A cysteine on an exposed strand lies at the heart of this site on SecB, a protein-export chaperone from Lactobacillaceae. The design is a 70-residue minibinder whose fourth strand pairs with that target strand, backbone to backbone.

Target sequence: MAANDPVIQFDGYKINKLHYDTISETIYNKKFADNESDMDVSCALDYKSRNGSCIITCSIGNSIFGYRQLHLEVVGAFSLRQDISERDAKKYIATNGAAMLYPYVRTIVSVVTSLDSPKVNVLPSLNFLDAYNESQHD

Starting binder: MKEAELEDEDGDRLYLFENDDGNFYFFYESRDGGYSHFVFNVGPLTKDQLKERASKYFDEEKVDENLERL

Co-folded model of the target and the binder:
């Protein structure tokens, strides 16, 4: 990519996994007892080709209308500019990349849960730079 | 400070951290030449949640042993 291009470019996304179903009370309580939602970020970078990816995985529980679960994995694809370091490229994927992907995750969760649930789940705003920095404590 | 760093036989690394509010965090990294795979939690976790999530990427016994020491 040329030097005046964006440092990170969003090349699209896909849904890897979308499960919206009823689960047993035992499984529900084990998975959602402490928190009705959780989220992880999983990133990969091939530094030579400058191709990166970010997977946001989330699970949402709802017990108002049966023991319901939404499990969602969304994968974003990214291109990194040639002139940045490997360290910076990893950071951009985990921060800017995740932030570019997250609105789609929020939308999918809201749309799917609004189809039949009396309670719409709206995921919160997140600061992926803060999340990444918190995870880097040495 | 309450933290632990782990490395397995393949050179994959796991960092575990408990902040002053009692919330848990992890960072996992696997590197092979110019290819990196890394995973981290977005929001705070309980100890049990961290054990379950980190164990997807790192040996469960080692995760559990190090969490008991924090």
């Amino acid at each position: 990519m040329a030097a005046n291009d964006p440092v990170i470019q969003f090349d699209g996304y896909k849904i890897n996994k979308l499960h919206y179903d009823t689960i047993s009370e035992t499984i529900y309580n084990k998975k959602f007892a402490d928190n009705e939602s959780d989220m992880d970020v999983s990133c990969a970078l091939d530094y030579k080709s400058r191709n990166g990816s970010c997977i946001i995985t989330c699970s949402i529980g709802n017990s108002i209308f049966g023991y319901r679960q939404l499990h969602l994995e969304v994968v974003g694809a990214f291109s990194l500019r040639q002139d940045i370091s490997e360290r910076d490229a990893k950071k951009y994927i985990a921060t800017n990349g995740a932030a570019m992907l997250y609105p789609y995750v929020r939308t999918i969760v809201s749309v799917v849960t609004s189809l039949d649930s009396p309670k719409v789940n709206v995921l919160p705003s997140l600061n992926f730079l803060d999340a990444y920095n918190e995870s880097q404590h040495d | 400070m309450k933290e632990a760093e782990l490395e397995d036989e393949d050179g994959d690394r796991l960092y575990l951290f408990e902040n002053d509010d009692g919330n848990f965090y992890f960072f996992y990294e696997s590197r092979d030449g110019g290819y990196s795979h890394f995973v981290f939690n977005v929001g705070p976790l309980t100890k049990d949640q961290l054990k379950e999530r980190a164990s997807k990427y790192f040996d469960e016994e080692k995760v559990d042993e190090n969490l008991e020491r924090l």

All structures, and all verdicts on whether a change strengthens, weakens or maintains binding, are computed rather than measured. Each mutant is built on and compared with the parent sequence, meaning the best design so far.

Ser36→Tyr alters a fourth-strand binder residue whose backbone hydrogen-bonds to target Leu45. Introduced into the parent sequence, it produces no net change in predicted binding. The tyrosine keeps that bond, rests against target Leu45, Glu86 and Lys90, and hydrogen-bonds to Glu86. These additions bring no evident benefit, and serine stays.

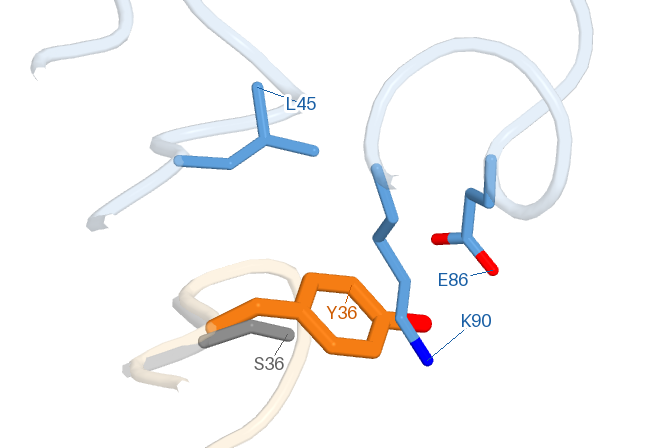
Ser36→Tyr beside target Leu45, Glu86 and Lys90, with the old side chain gray, the new one orange and target residues blue. These views use one predicted model apiece and draw its polar contacts as dashes; the text counts only contacts that most of the models share.

Tyr15→Phe removes the hydroxyl from a second-strand ring lying against target His137. Under this change, modelled affinity holds about level. Phenylalanine meets the same histidine, which suggests that the hydroxyl contributes little. The parent sequence keeps tyrosine.

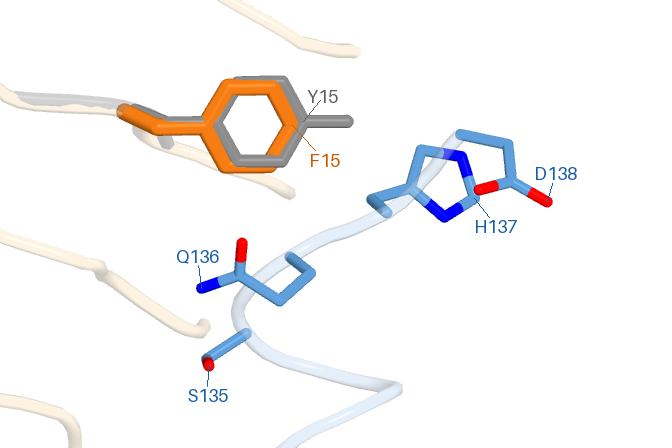
Tyr15→Phe with target Ser135, Gln136, His137 and Asp138.

Tyr35→Pro replaces a fourth-strand ring that covers target Ala44, Leu45 and Asp46. The mutant is flagged for a predicted affinity loss and dropped. Its placement on the target is too uncertain to read contacts from, but proline generally fits strands poorly and may distort the pairing edge.

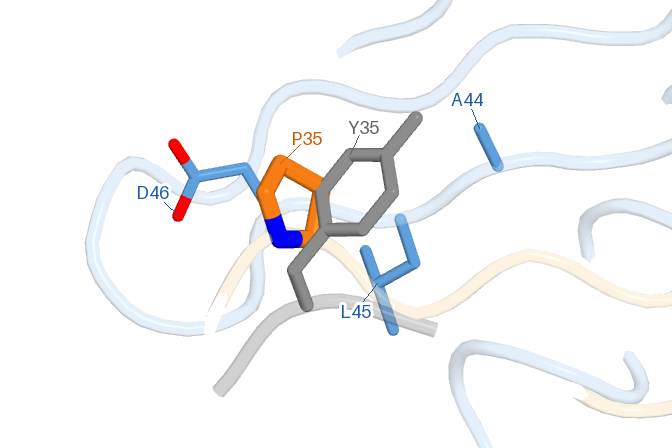
Tyr35→Pro with target Ala44, Leu45 and Asp46.

Tyr35→Asp swaps the same ring for a short acid. In the parent sequence, it produces a loss in computed binding and is set aside. The ring's packing disappears, the new carboxylate sits near target Asp46, and binder Phe17 leaves target His137. Charge repulsion and lost packing probably both contribute.

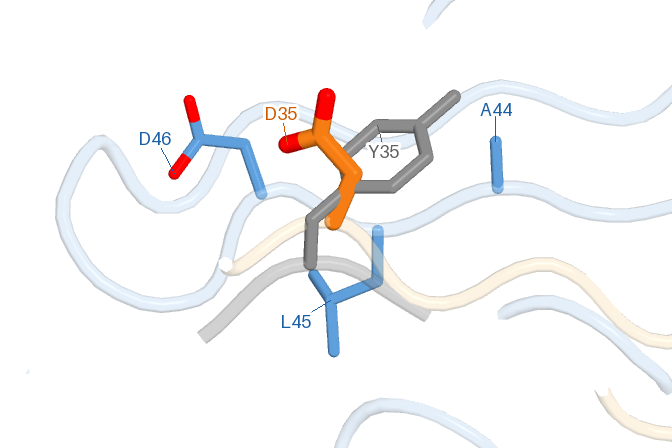
Tyr35→Asp with target Ala44, Leu45 and Asp46.

Phe17→Arg puts a positive charge on the second strand, where the phenylalanine leans on target His137. Predicted affinity moves upward, and the change is carried forward. Arginine lies along target Glu134, forming a salt bridge with its side chain and a hydrogen bond with its backbone, a pairing that plausibly explains the gain. Elsewhere, binder Phe38 and Val42 pick up target Ala94 and Ala131 respectively, while binder Arg53 stops packing against target Asp40.

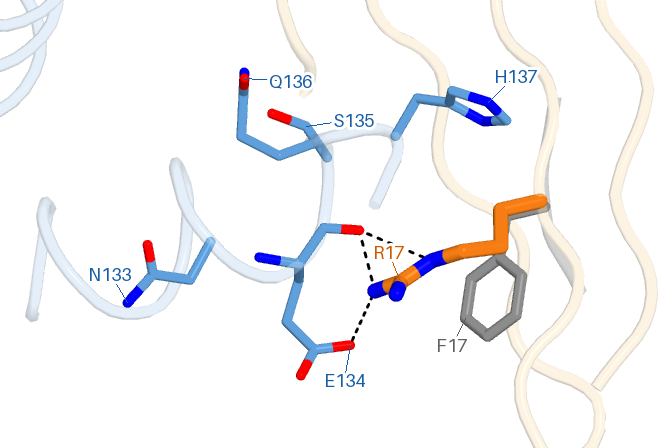
Phe17→Arg with the target stretch from Asn133 to His137.

Ser36→Pro changes the residue that pairs with the backbone of target Leu45. It registers as a predicted affinity loss, so serine remains. The Leu45 bond survives, but binder Gly34 loses its backbone bond to target Tyr47, and binder Tyr35 comes off target Ala44. Proline seems to loosen this end of the strand, outweighing a new bond from binder Arg17 to the backbone of target Gln136.

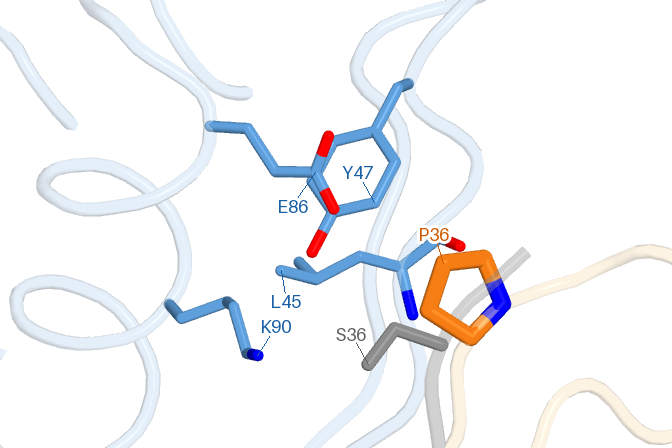
Ser36→Pro with target Leu45, Tyr47, Glu86 and Lys90.

Arg31→Ala trims a third-strand side chain that forms a salt bridge with target Glu86. It makes no net difference to modelled binding and is not adopted. Alanine has no lasting contact, and binder Arg17 loses its bridge to target Glu134, while binder Ser36 settles against target Tyr47 and Lys90. Either those bridges are worth little or the new packing compensates.

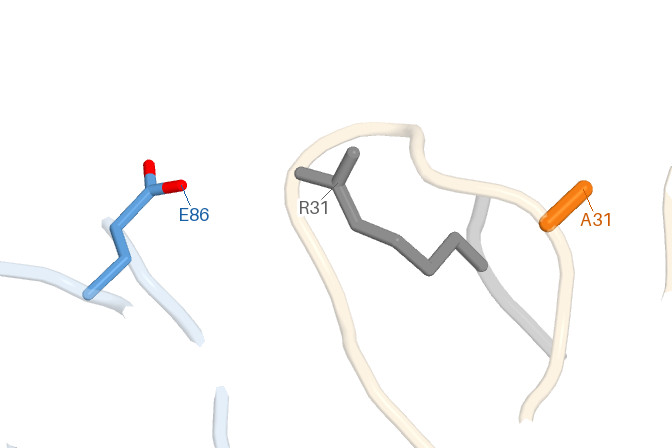
Arg31→Ala with target Glu86.

Phe26→Ser removes a third-strand ring that only grazes target Asp40 and Ser135. Expected affinity stays about where it was, and the parent sequence stands. Serine still brushes Ser135, with some packing gained and some lost elsewhere. The position appears peripheral to the interface.

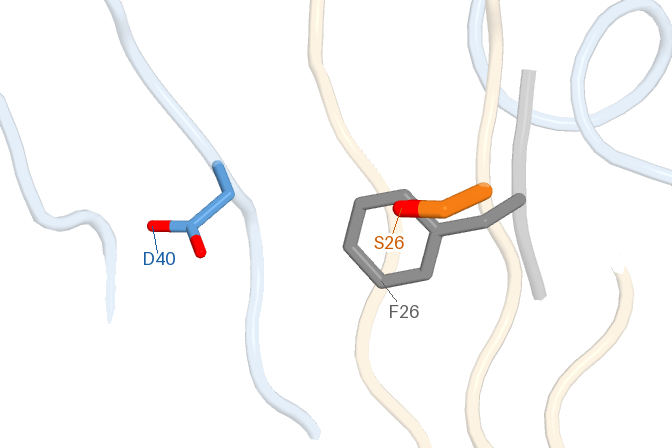
Phe26→Ser with target Asp40.

Phe26→Gln and Arg31→Gln together replace that ring and the arginine bridging to target Glu86. The pair is flagged as neutral for predicted affinity and is not kept. Binder Gln26 skims target Ser135, and binder Gln31 hydrogen-bonds to target Glu86 and Lys90. These new bonds may offset the lost salt bridges, which also include binder Arg17 to target Glu134 and binder Glu29 to target Lys90.

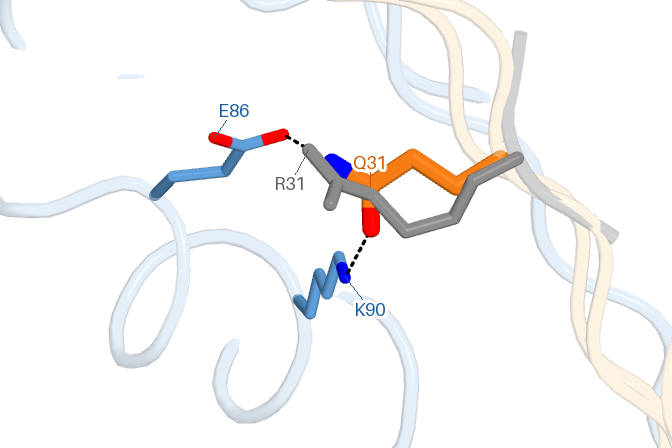
Arg31→Gln with target Glu86 and Lys90.

Glu29→Trp exchanges the third-strand acid paired with target Lys90 for a large aromatic. Introduced into the parent sequence, it lowers predicted binding and is discarded. Tryptophan hardly reaches the lysine. Losing the charge pair may matter, but the previous mutant tolerates a broken bridge here, so poorly accommodated bulk could also contribute.

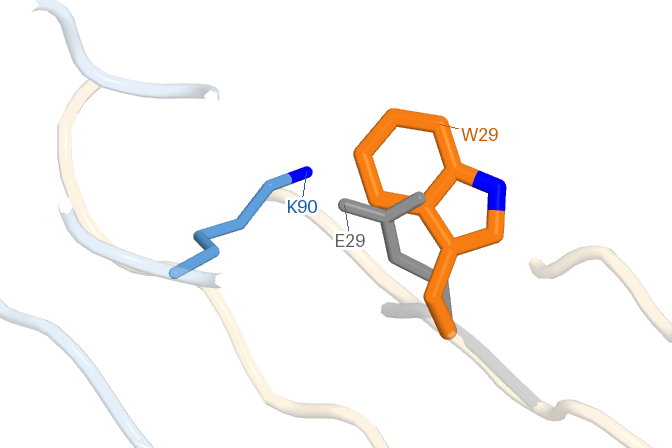
Glu29→Trp with target Lys90.

Tyr35→Ile and Phe38→Trp both fall on the pairing strand, where the tyrosine touches target Ala44 and Asp46 and the phenylalanine touches target Cys43, Lys90 and Ala94. Under these changes, computed affinity rises, and both enter the parent sequence. Isoleucine retains the Asp46 contact. Tryptophan preserves the backbone bond to target Cys43 and spreads across Cys43, Ala44, Leu45, Lys90 and Ile93. Its larger ring may better fill the space between the target's strand and helix, though neither change is tested alone.

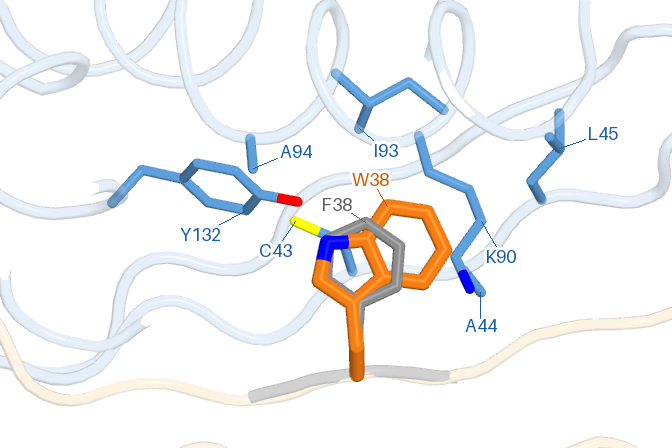
Phe38→Trp with target Cys43, Ala44, Leu45, Lys90, Ile93, Ala94 and Tyr132.

Lys56→Arg affects a residue in the binder's first helix that has no persistent target contact. The prediction marks it as neutral for affinity, and lysine stays. Arginine just reaches target Asp40, against which binder Phe26 now rests, but these contacts are apparently too marginal to matter.

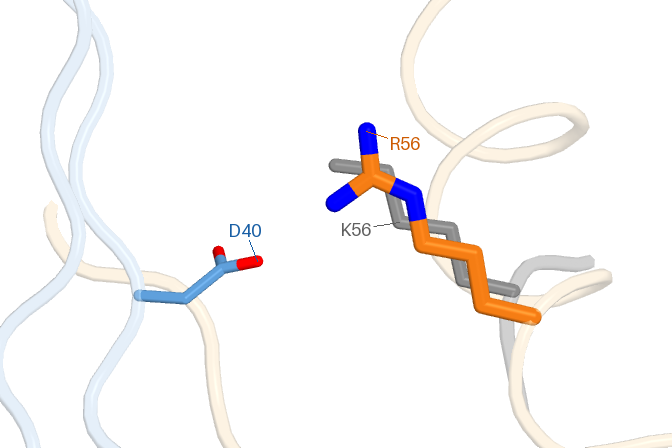
Lys56→Arg with target Asp40.

Phe27→Val and His37→Gln replace a third-strand ring lying on target Tyr132, Ser135 and Gln136, and a fourth-strand histidine lightly touching target Cys43 and Ala44. Together they produce a loss in modelled binding, and neither is kept. Valine holds only Ser135, while glutamine makes the same faint contacts as histidine. Reduced coverage of the target's helix end is a likely cause, but the two effects cannot be separated.

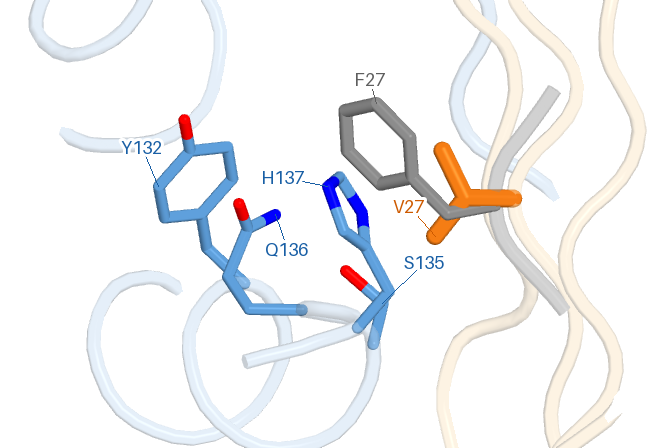
Phe27→Val with target Tyr132, Ser135, Gln136 and His137.

Arg53→Gln neutralizes a first-helix residue that forms salt bridges with target Asp38 and Asp40 and bonds to the backbone of target Met39. The binder's predicted affinity moves upward, making this mutant the parent sequence. Glutamine sits against Asp38 and hydrogen-bonds to it. The contacts do not explain why giving up the bridges helps.

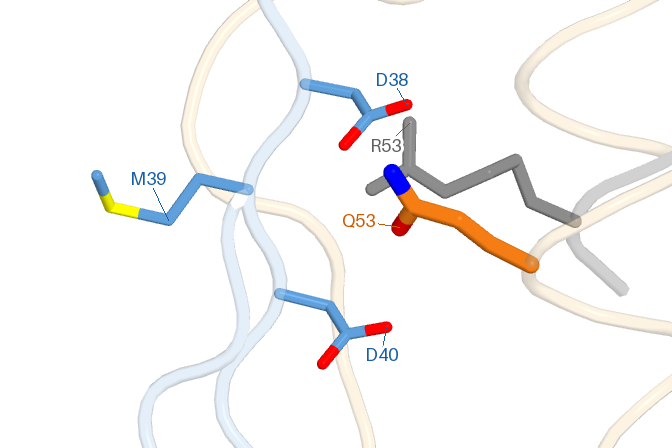
Arg53→Gln with target Asp38, Met39 and Asp40.

Met1→Arg and His37→Tyr change the binder's first residue, which has no stable target contact, and the histidine, which in this parent hydrogen-bonds to target Ser42. The mutant is flagged for a computed affinity loss and dropped. Arginine also finds no steady partner, and tyrosine lies against Ser42 without the hydrogen bond. That missing bond could be responsible, although an effect of the arginine cannot be excluded.

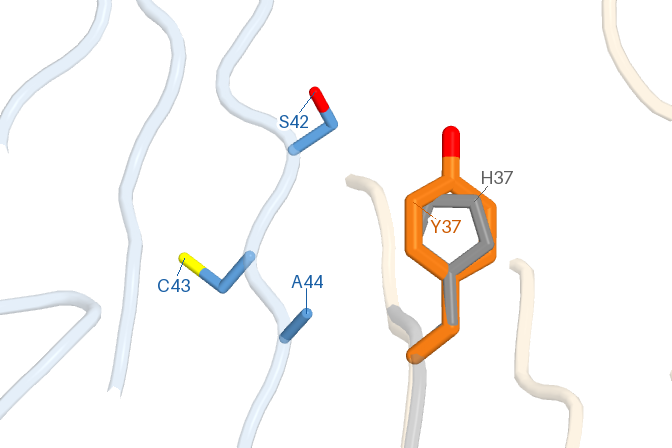
His37→Tyr with target Ser42, Cys43 and Ala44.

Gln49→Glu charges a first-helix residue that hydrogen-bonds to the backbones of target Lys31, Asn35 and Ser37 and to the Asn35 side chain. Placed in the parent sequence, it weakens predicted binding, so glutamine stays. Glutamate keeps only a glancing contact with Asn35. A carboxylate cannot donate hydrogen bonds as an amide does, which probably undoes the network.

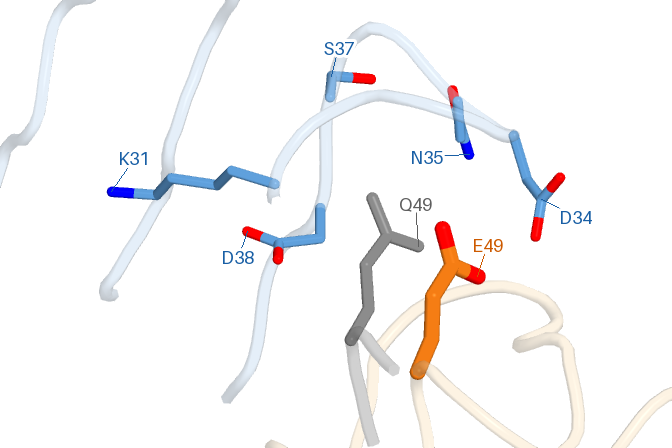
Gln49→Glu with target Lys31, Asp34, Asn35, Ser37 and Asp38.

Ser36→Pro and Val42→Ala act at opposite ends of the pairing strand. The serine contacts target Leu45, Glu86 and Lys90, while the valine, in the following loop, nestles among target Met39, Val41, Leu126, Phe128 and Ala131. Under this pair, modelled affinity falls steeply, and both are rejected. Both positions keep their backbone bonds, but alanine reaches only Met39. Binder Gly34 again loses target Tyr47, and binder Ile35 leaves target Asp46. The drop exceeds that of proline alone in an earlier parent, suggesting an added cost from vacating the hydrophobic pocket.

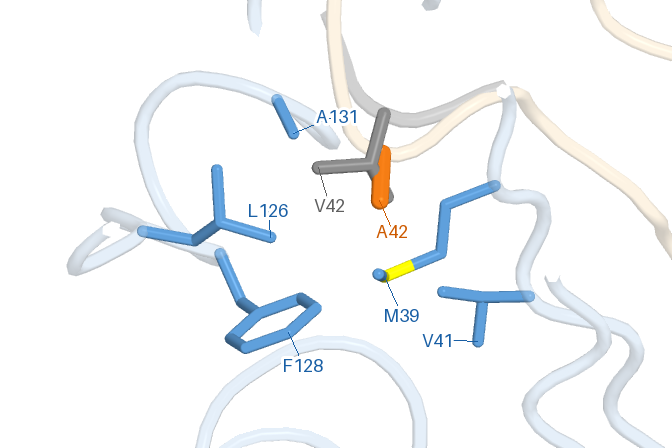
Val42→Ala with target Met39, Val41, Leu126, Phe128 and Ala131.

The best design overall carries Phe17→Arg, Tyr35→Ile, Phe38→Trp and Arg53→Gln. It is predicted to bind far better than the starting binder, and its interface is modelled with confidence.

Final binder: MKEAELEDEDGDRLYLRENDDGNFYFFYESRDGGISHWVFNVGPLTKDQLKEQASKYFDEEKVDENLERL

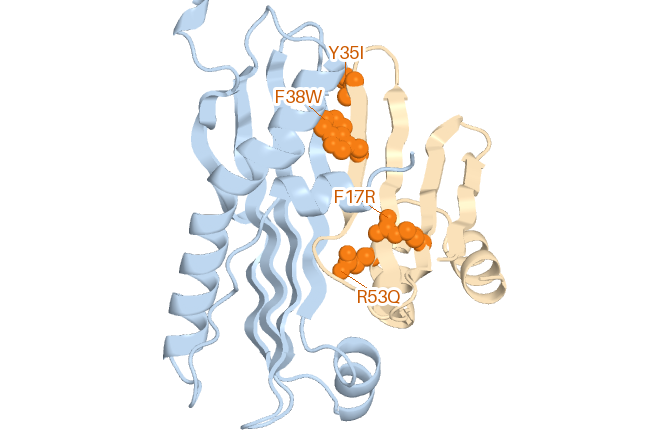
The whole final complex, with the target pale blue, the binder pale orange and side chains that differ from the start as orange spheres.

The predictions favor a binder whose residues 34 to 42 pair without interruption along the target backbone from Tyr47 to Met39. Hydrophobic side chains line this segment: tryptophan at binder position 38, favored together with isoleucine at 35, the unvaried phenylalanine at 40, and valine at 42. Around this core, the models prefer a binder with arginine at 17 facing target Glu134, and neutral amides at 49 and 53 facing target Asn35 and Asp38. They also support keeping binder Glu29 and, on the evidence of paired changes, Phe27 and His37. Binder positions 15, 26, 31 and 56 tolerate the substitutions tried.

The changes to avoid, by the same predictions, are proline in the pairing strand, an acid at binder position 35 or 49, tryptophan at 29, and probably smaller side chains at 27 and 42.